# Case Study: Nanobody Recognition of a Phage Tail Assembly Chaperone

The target is a phage tail assembly chaperone from Pseudomonas.

Target, numbered sequentially along the chain: MVARPSLNISLISALTVSTAEASARKAEAIERAWRSKMLESTQWLVIRDNEEMDMGEGTTLSAEQFKELLAYRQGLRDWPSTADFPNAEYRPVEPGWLEPVLQEHK

Starting nanobody, numbered the same way: QVQLVESGGGLVRPGGSLRLSCAASGSIESFNLMGWYRQAPGKQRELVARIFSNGITGYADSVKGRFTISRDNAKNAVYLQMNSLKPEDTAVYYCNAFRLDPNPADYWGQGTQVTVSS

Co-folded model of the target and the binder:
């Protein structure tokens, strides 16, 4: 009795599902680590803005930039709950001014 | 959609006081940051005072010690107590509310005129 096509298809389907689950878990771990790193790396900007307001000498970020920063950080906090998670192509989009600011400060 | 309605503006002499109110059409507990901005003729709109949902406040240097922002979640309102008013405080004052959830949104009132003049 030769092996049935359904047995071979069932084995392939089981391996495909297991591989997909492993890839999804790895992608989720990568995206959570990236998210945490971005939240950590941007926290000083929130702290600085609050300290500048407390000192009353004006803020380095404009009020609009500060709102953009808050919205981006909220997008980071919500990332694991979005439908596109963990697909890195659909990560929250950072404000265009952010990368130069982070690079200059390192 | 949330509407913000300012009140309490008017004409006052230097050294006087005014209290601005901003009534929201819905709960303000969802707003992460609320504040007051002002715009004088020929100038850019500037942040005057802000208050976070956790109660942390911030003030422009020009008003620090004279103005106090507060919020009342039960009344869905934000206030600006303005003391020791000066002619340079003359401007249209705007209420602003910024929400992060469920998605970022920025709401502005229509403004209320404050005039400080002899």
């Amino acid at each position: 009795m030769v092996a049935r096509p359904s047995l071979n298809i069932s084995l392939i389907s089981a391996l495909t599902v297991s591989t997909a689950e492993a890839s999804a878990r790895k992608a989720e771990a990568i995206e959570r680590a990236w998210r945490s790193k971005m939240l950590e790396s941007t926290q000083w900007l929130v702290i600085r803005d609050n300290e500048e307001m407390d000192m009353g000498e004006g803020t380095t970020l404009s009020a609009e930039q500060f709102k953009e920063l808050l919205a981006y950080r909220q997008g980071l906090r919500d990332w694991p709950s979005t439908a596109d998670f963990p697909n890195a192509e659909y990560r929250p989009v950072e404000p265009g001014w952010l990368e130069p600011v982070l690079q200059e400060h390192k | 959609q949330v509407q913000l309605v300012e009140s309490g503006g008017g004409l006052v002499r230097p050294g006087g006081s005014l209290r601005l109110s901003c009534a929201a059409s819905g709960s303000i507990e969802s707003f992460n940051l609320m504040g007051w901005y002002r715009q004088a003729p020929g100038k850019q709109r500037e942040l005057v005072a802000r208050i976070f949902s956790n109660g942390i406040t911030g003030y422009a240097d020009s008003v620090k010690g004279r103005f106090t922002i507060s919020r009342d979640n039960a009344k869905n309102a934000v206030y600006l107590q303005m003391n020791s008013l000066k002619p340079e405080d003359t401007a249209v004052y705007y209420c602003n509310a910024f929400r992060l959830d469920p998605n970022p949104a920025d709401y502005w009132g229509q403004g209320t005129q404050v005039t400080v003049s002899s």

Every structure and every change in binding described here was computed by a model that scores predicted interfaces; none was measured.

## 1. N96R

The mutation N96R was made in CDR3 of the starting design, the first incumbent. The mutant was a much poorer predicted binder, and the incumbent stayed. Asn96 had hydrogen-bonded to the target's Lys67. The model gave no settled pose for Arg96, so its own contacts are unknown. A likely reason is charge: arginine and Lys67 are both positive and should repel each other, whereas asparagine is neutral.

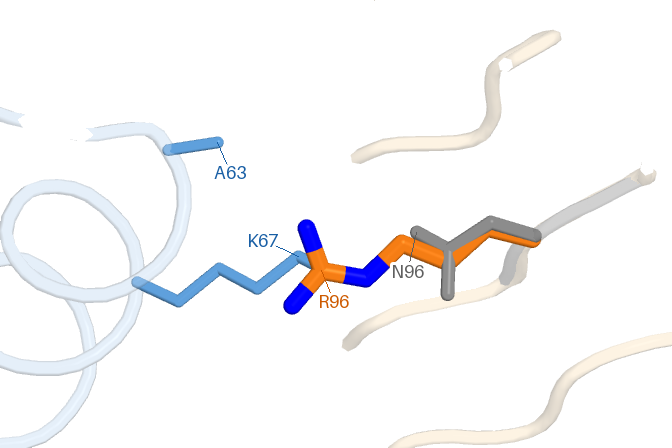
N96R laid onto the earlier pose, with the old side chain in gray, the new one in orange and the target's Ala63 and Lys67 in blue. Dashes in these pictures mark polar contacts in a single prediction; a bond that most other predictions lack is treated as absent in the text.

## 2. L100Y + P104D + D106F

Three CDR3 mutations were combined: L100Y, P104D and D106F. Predicted affinity fell sharply, and the incumbent was kept. In the incumbent, Leu100 packed against the target's Leu70, Ala71 and Gln74, Pro104 lay against Ala71, and Asp106 formed a salt bridge with Lys67. The mutant's pose was too uncertain to show what replaced these contacts. Phenylalanine has no charge to offer Lys67, which may have contributed, but the three effects cannot be separated.

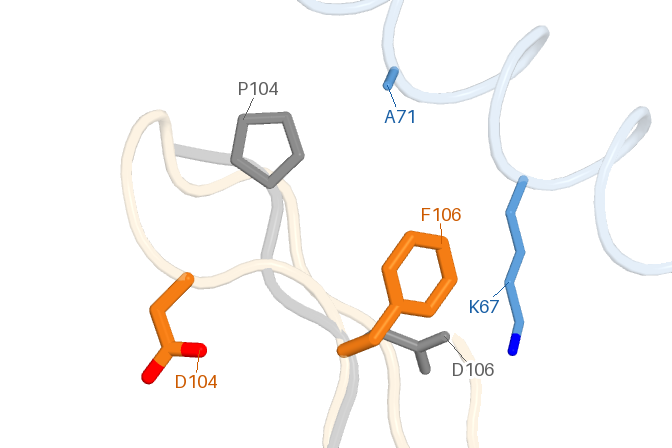
P104D and D106F laid onto the earlier pose, with the target's Lys67 and Ala71.

## 3. L33I

L33I exchanged one aliphatic residue for another in CDR1. Predicted affinity was essentially unchanged, so the incumbent stayed. Leu33 had made only marginal contact with the target's Leu70, while Ile33 packed against Phe66. Elsewhere, the binder's Tyr37 gained a hydrogen bond to Glu64, but Arg50 lost its hydrogen bond to Asn50 and its packing on Phe66. These gains and losses may roughly have cancelled.

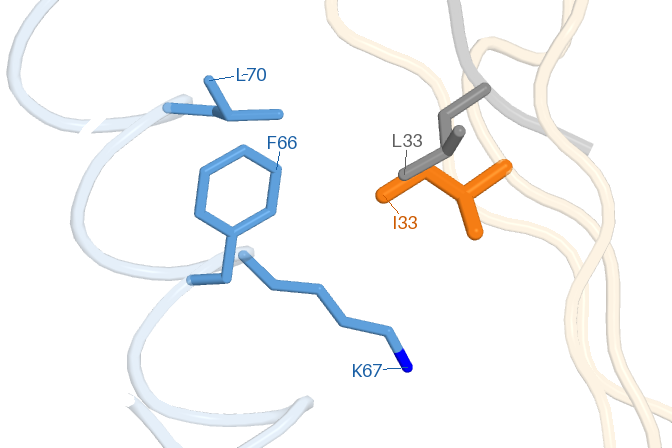
L33I in the starting design, with the target's Phe66, Lys67 and Leu70.

## 4. R50Y

R50Y replaced a CDR2 arginine with tyrosine. This mutant was predicted to bind far worse, and the incumbent was retained. Arg50 had formed a salt bridge with the target's Asp49, hydrogen-bonded to Asn50, and packed against Met53 and Phe66. No dependable pose emerged for Tyr50. The probable cost was electrostatic, since neutral tyrosine cannot form a salt bridge with Asp49.

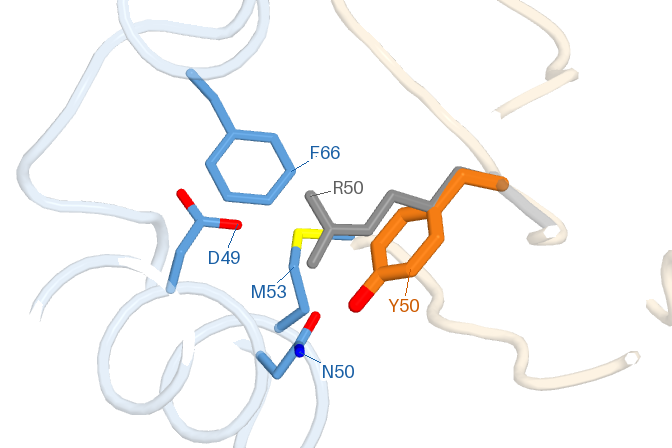
R50Y laid onto the earlier pose, with the target's Asp49, Asn50, Met53 and Phe66.

## 5. N32D + Y59R

This mutant paired N32D in CDR1 with Y59R in CDR2. It was a better predicted binder and became the incumbent, so both mutations were carried forward. Residue 32 had no steady target contact before or after. Tyr59 had only grazed the target's Met53. Arg59 formed a salt bridge with Asp54, its side chain hydrogen-bonded to the backbone of Met53 and Asp54, and its backbone hydrogen-bonded to that of Met53. Opposite charges at Arg59 and Asp54 offer a plausible reason for the gain, although N32D was not tested apart.

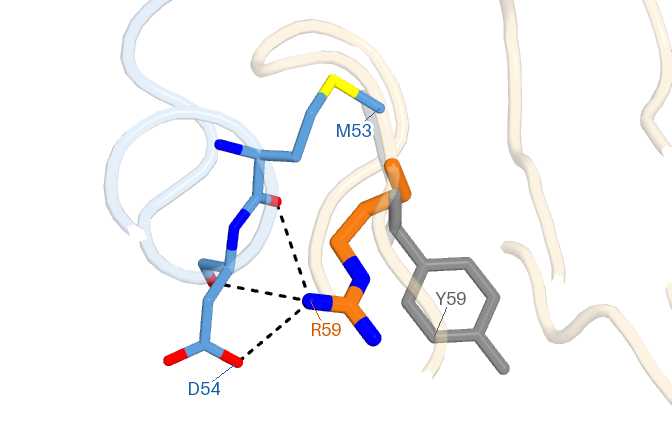
Y59R, with the target's Met53 and Asp54.

## 6. R59L + F98V + L100F

R59L in CDR2 was joined by F98V and L100F in CDR3. Predicted affinity dropped steeply, leaving the incumbent in place. Arg59 had held the target's Asp54 and Met53, Phe98 had packed against Lys67 and Leu70, and Leu100 had covered Leu70, Ala71 and Gln74. The replacement contacts could not be read with confidence. Uncharged leucine cannot keep the salt bridge to Asp54, a likely part of the loss, but the shares of the three mutations remain unknown.

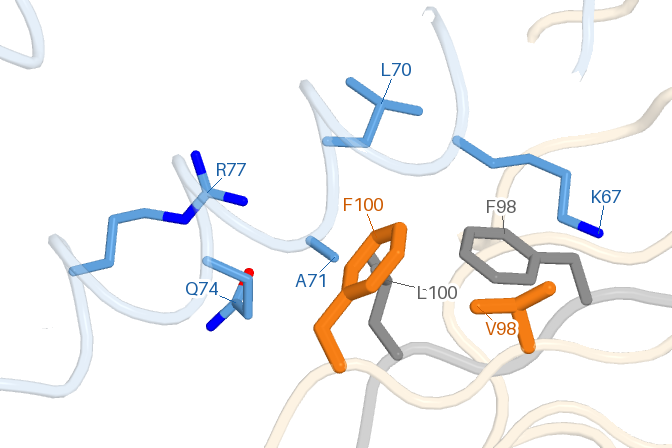
F98V and L100F, with the target's Lys67, Leu70, Ala71, Gln74 and Arg77.

## 7. G58I + F98G

G58I in CDR2 was combined with F98G in CDR3. The mutant was predicted to bind much worse, and the incumbent stood. Gly58 had lain at the edge of the target's Met53, while Phe98 had packed against Lys67 and Leu70. The model did not settle on a pose for the mutant. Glycine has no side chain with which to replace the phenylalanine's packing, which may explain part of the fall; the contribution of Ile58 cannot be isolated here.

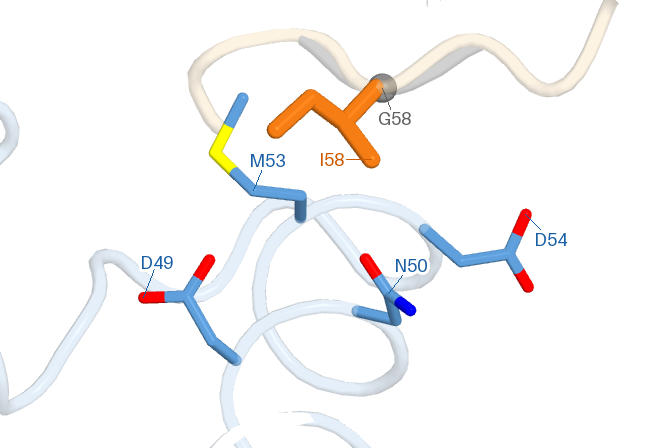
G58I laid onto the earlier pose, with the target's Asp49, Asn50, Met53 and Asp54.

## 8. L100W

L100W placed a large aromatic residue in CDR3. Predicted affinity fell by a large margin, and the incumbent was kept. Trp100 still packed against the target's Leu70, Ala71 and Gln74, and even added a hydrogen bond to Gln74. Elsewhere, however, the binder's Leu47 lost its packing on Ala63, and Arg59 lost its backbone-to-backbone hydrogen bond with Met53 and its side-chain bond to the backbone of Asp54. The bulk of tryptophan may have been accommodated only at the expense of these contacts.

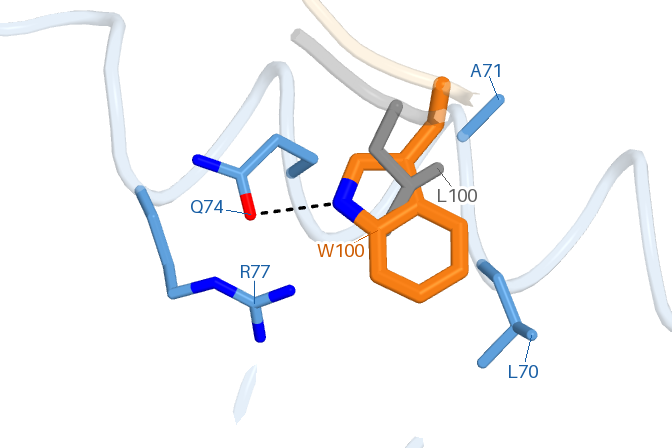
L100W, with the target's Leu70, Ala71, Gln74 and Arg77.

## 9. L33I

The CDR1 mutation L33I was now made in the incumbent carrying Asp32 and Arg59. Here it gave a poorer predicted binder, and Leu33 was retained. Ile33 made only slight contact with the target's Phe66 and Leu70, little different from Leu33 at Leu70. Meanwhile, the binder's Arg50 lost its packing on Phe66, and Arg59 lost hydrogen bonds to Met53 and Asp54. Those losses may account for the result, though the contacts do not show why so mild a swap caused them.

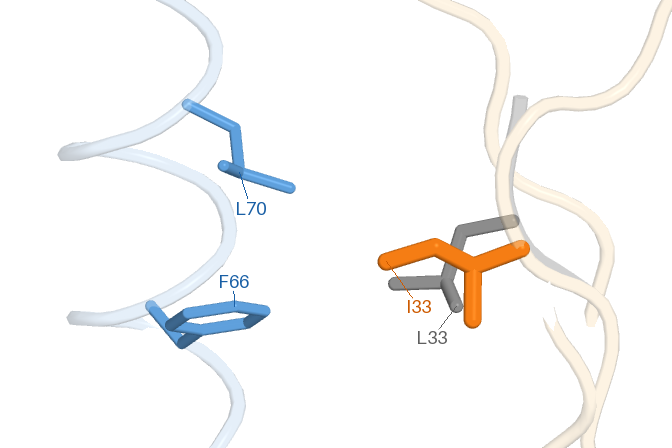
L33I in the design carrying Arg59, with the target's Phe66 and Leu70.

## 10. G58Q

G58Q gave a CDR2 glycine a long polar side chain. The mutant was a far poorer predicted binder, so the incumbent remained. Gln58 actually gained local contacts: its side chain hydrogen-bonded to the backbone of the target's Asn50, and it packed against Met53. In exchange, the binder's Tyr37 lost a hydrogen bond to Lys67, Leu47 lost its packing on Ala63, and Arg59 lost its backbone bond with Met53. The added size at position 58 may have disturbed these neighbors.

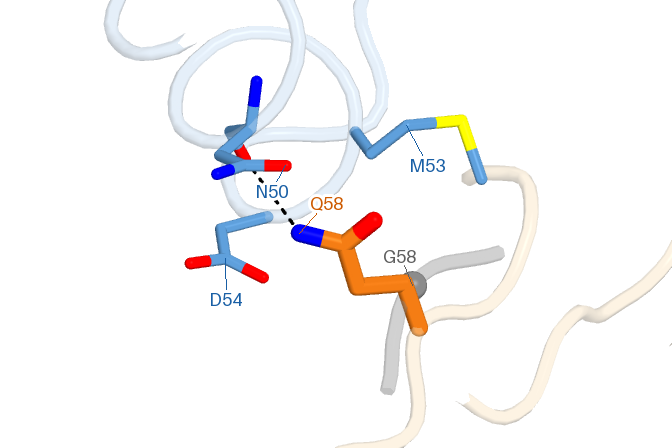
G58Q, with the target's Asn50, Met53 and Asp54.

## 11. R59Y + R99T

R59Y restored the starting tyrosine in CDR2, and R99T changed a CDR3 residue. Predicted affinity fell, though less drastically than for G58Q, and the incumbent held. Tyr59 merely brushed the target's Met53, giving up the salt bridge with Asp54 and the hydrogen bonds around it. Residue 99 had no steady target contact in either form. Loss of the positive charge facing Asp54 is the likeliest explanation, but an effect of R99T cannot be excluded.

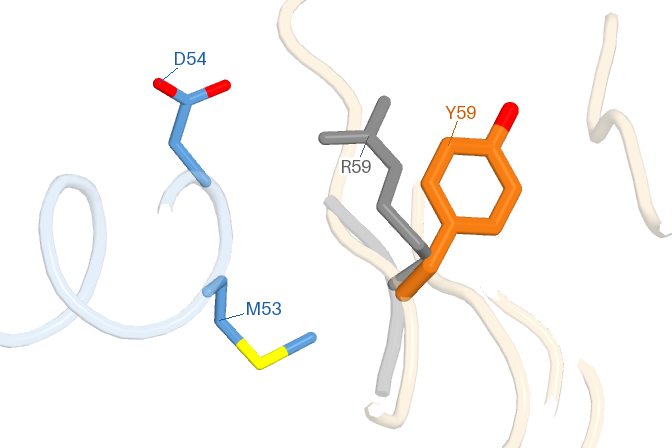
R59Y, with the target's Met53 and Asp54.

## 12. F52V + F98Y + P104A

F52V in CDR2 was made together with F98Y and P104A in CDR3. The mutant was predicted to bind far worse, and none of its mutations was kept. Phe52 had packed against the target's Phe66, Phe98 against Lys67 and Leu70, and Pro104 against Ala71. No reliable pose was available for the new side chains. Valine is smaller than phenylalanine and not aromatic, so it may have covered Phe66 less well, but the trial does not single out a culprit.

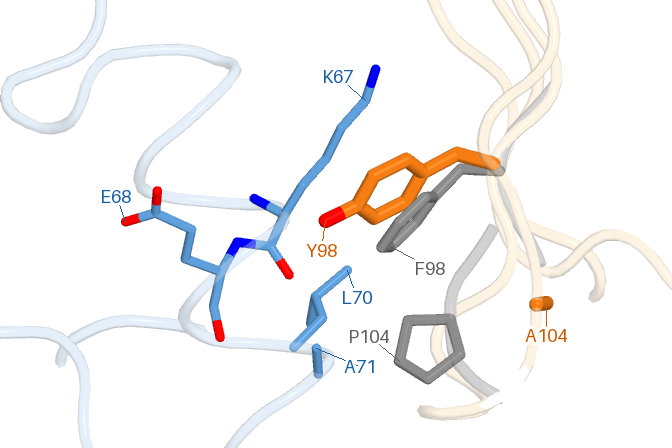
F98Y and P104A laid onto the earlier pose, with the target's Lys67, Glu68, Leu70 and Ala71.

## 13. F31I

F31I replaced an aromatic CDR1 residue with an aliphatic one. Predicted affinity rose, and Ile31 was carried forward in the new incumbent. Neither Phe31 nor Ile31 had a steady target contact. Elsewhere, the binder's Lys64 came to pack against Gly56 and Asp101 hydrogen-bonded to Gln74, while Asp61 lost a backbone bond with Gly56. How residue 31 brought about these changes is not evident from the contacts.

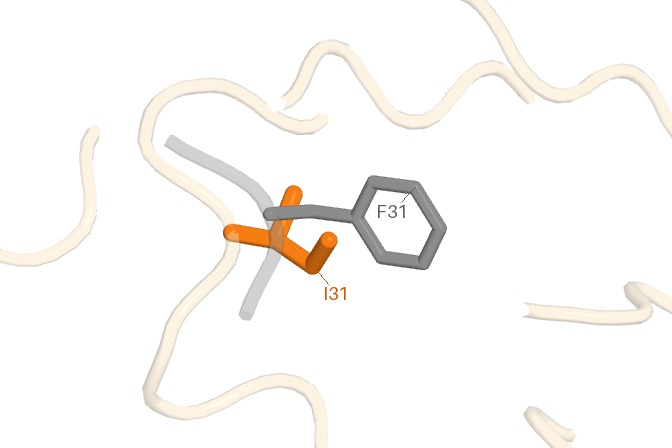
F31I, with no target residue close enough to be drawn.

## 14. F98Y + D101Y + P104V

Three CDR3 mutations, F98Y, D101Y and P104V, were made together. The mutant was a better predicted binder and became the incumbent, carrying all three forward. Tyr98 kept its packing on the target's Lys67 and added a side-chain hydrogen bond to that residue's backbone, but no longer packed against Leu70. Tyr101 packed against Asp78, where Asp101 had placed a like charge nearby, and Val104 still covered Ala71. Relief of that repulsion may have helped, although the mutations were not tested separately.

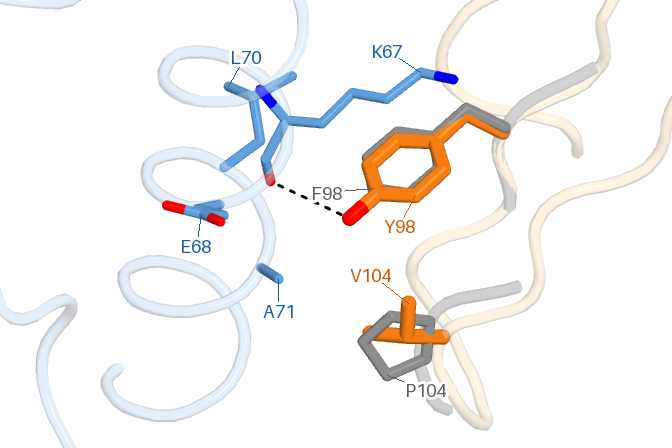
F98Y and P104V, with the target's Lys67, Glu68, Leu70 and Ala71.

## 15. L33I + F52T + L100Y

L33I in CDR1, F52T in CDR2 and L100Y in CDR3 were combined. Predicted affinity fell heavily, and the incumbent was unchanged. Leu33 had touched the target's Leu70 only lightly, but Phe52 had packed against Phe66 and Leu100 against Leu70, Ala71 and Gln74. The mutant's contacts were left unresolved. Small, polar threonine is a poor substitute for phenylalanine beside Phe66, a possible factor among three that cannot be disentangled.

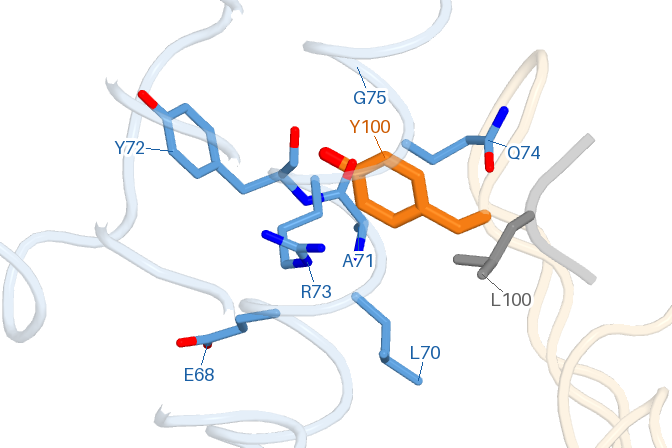
L100Y laid onto the earlier pose, with the target's Glu68, Leu70, Ala71, Tyr72, Arg73, Gln74 and Gly75.

## 16. Y98S + L100Y + Y101F

Y98S, L100Y and Y101F all fell in CDR3. This mutant was a much poorer predicted binder, and the incumbent stayed. Tyr98 had packed against and hydrogen-bonded to the target's Lys67, Leu100 had covered Leu70, Ala71 and Gln74, and Tyr101 had packed against Asp78. What the new residues did was not clear from the model. Serine is too small to replace tyrosine's packing, which may have mattered, but no single mutation can be blamed.

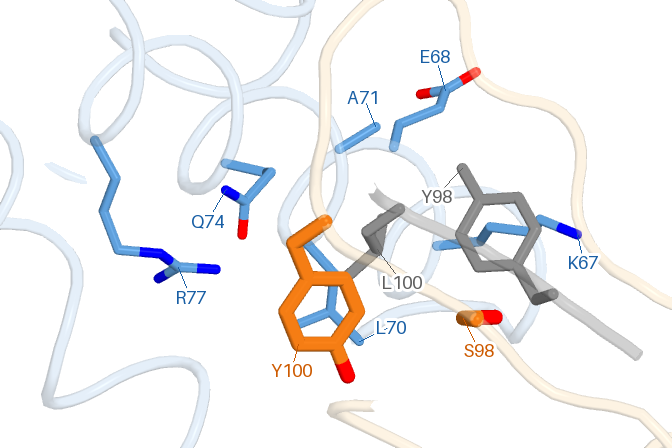
Y98S and L100Y, with the target's Lys67, Glu68, Leu70, Ala71, Gln74 and Arg77.

## The final design

The overall best was the mutant from trial 14, carrying F31I, N32D, Y59R, F98Y, D101Y and P104V. It was a far better predicted binder than the starting design.

Final nanobody: QVQLVESGGGLVRPGGSLRLSCAASGSIESIDLMGWYRQAPGKQRELVARIFSNGITGRADSVKGRFTISRDNAKNAVYLQMNSLKPEDTAVYYCNAYRLYPNVADYWGQGTQVTVSS

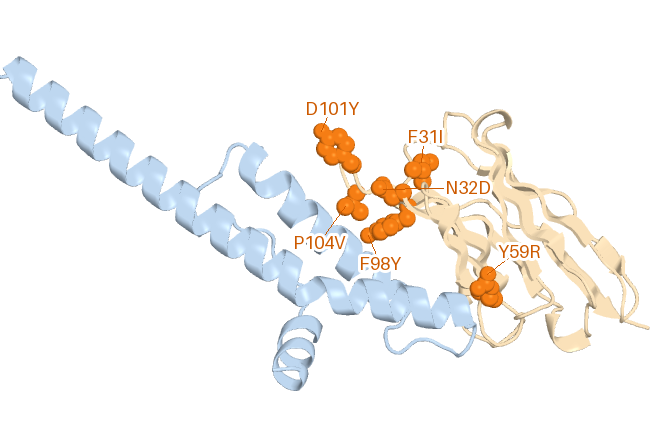
The whole final complex, with the target in pale blue, the binder in pale orange and the side chains that differ from the start as orange spheres.

## What this target wants from a binder

The predictions favor matching charge along the target's helices. Binder position 50 wants arginine facing Asp49; tyrosine there was costly on its own. Position 59 also favors arginine, facing Asp54, though its replacements were always tested in company. Around the target's Lys67, a neutral asparagine at 96 and an acid at 106 suit the site. Arginine at 96 is best avoided; the case for Asp106 rests on its salt bridge and one combined trial.

Leucine is favored at position 100, over Leu70, Ala71 and Gln74. Tryptophan failed there alone, and tyrosine and phenylalanine appeared only in losing combinations. Phenylalanine at 52 suits Phe66, and an aromatic residue at 98 suits Lys67, again on combined evidence. Tyr98 appeared in both a losing and a winning combination, so its partners matter. Near Asp78, an uncharged aromatic at 101 looks preferable to an acid, and valine serves at 104 beside Ala71.

Glycine is favored at 58, where glutamine lost despite new contacts. Leucine at 33 is the safer choice, since isoleucine was neutral in one background and harmful in another. Isoleucine at 31 helped without touching the target, a reminder that contacts alone do not explain every prediction.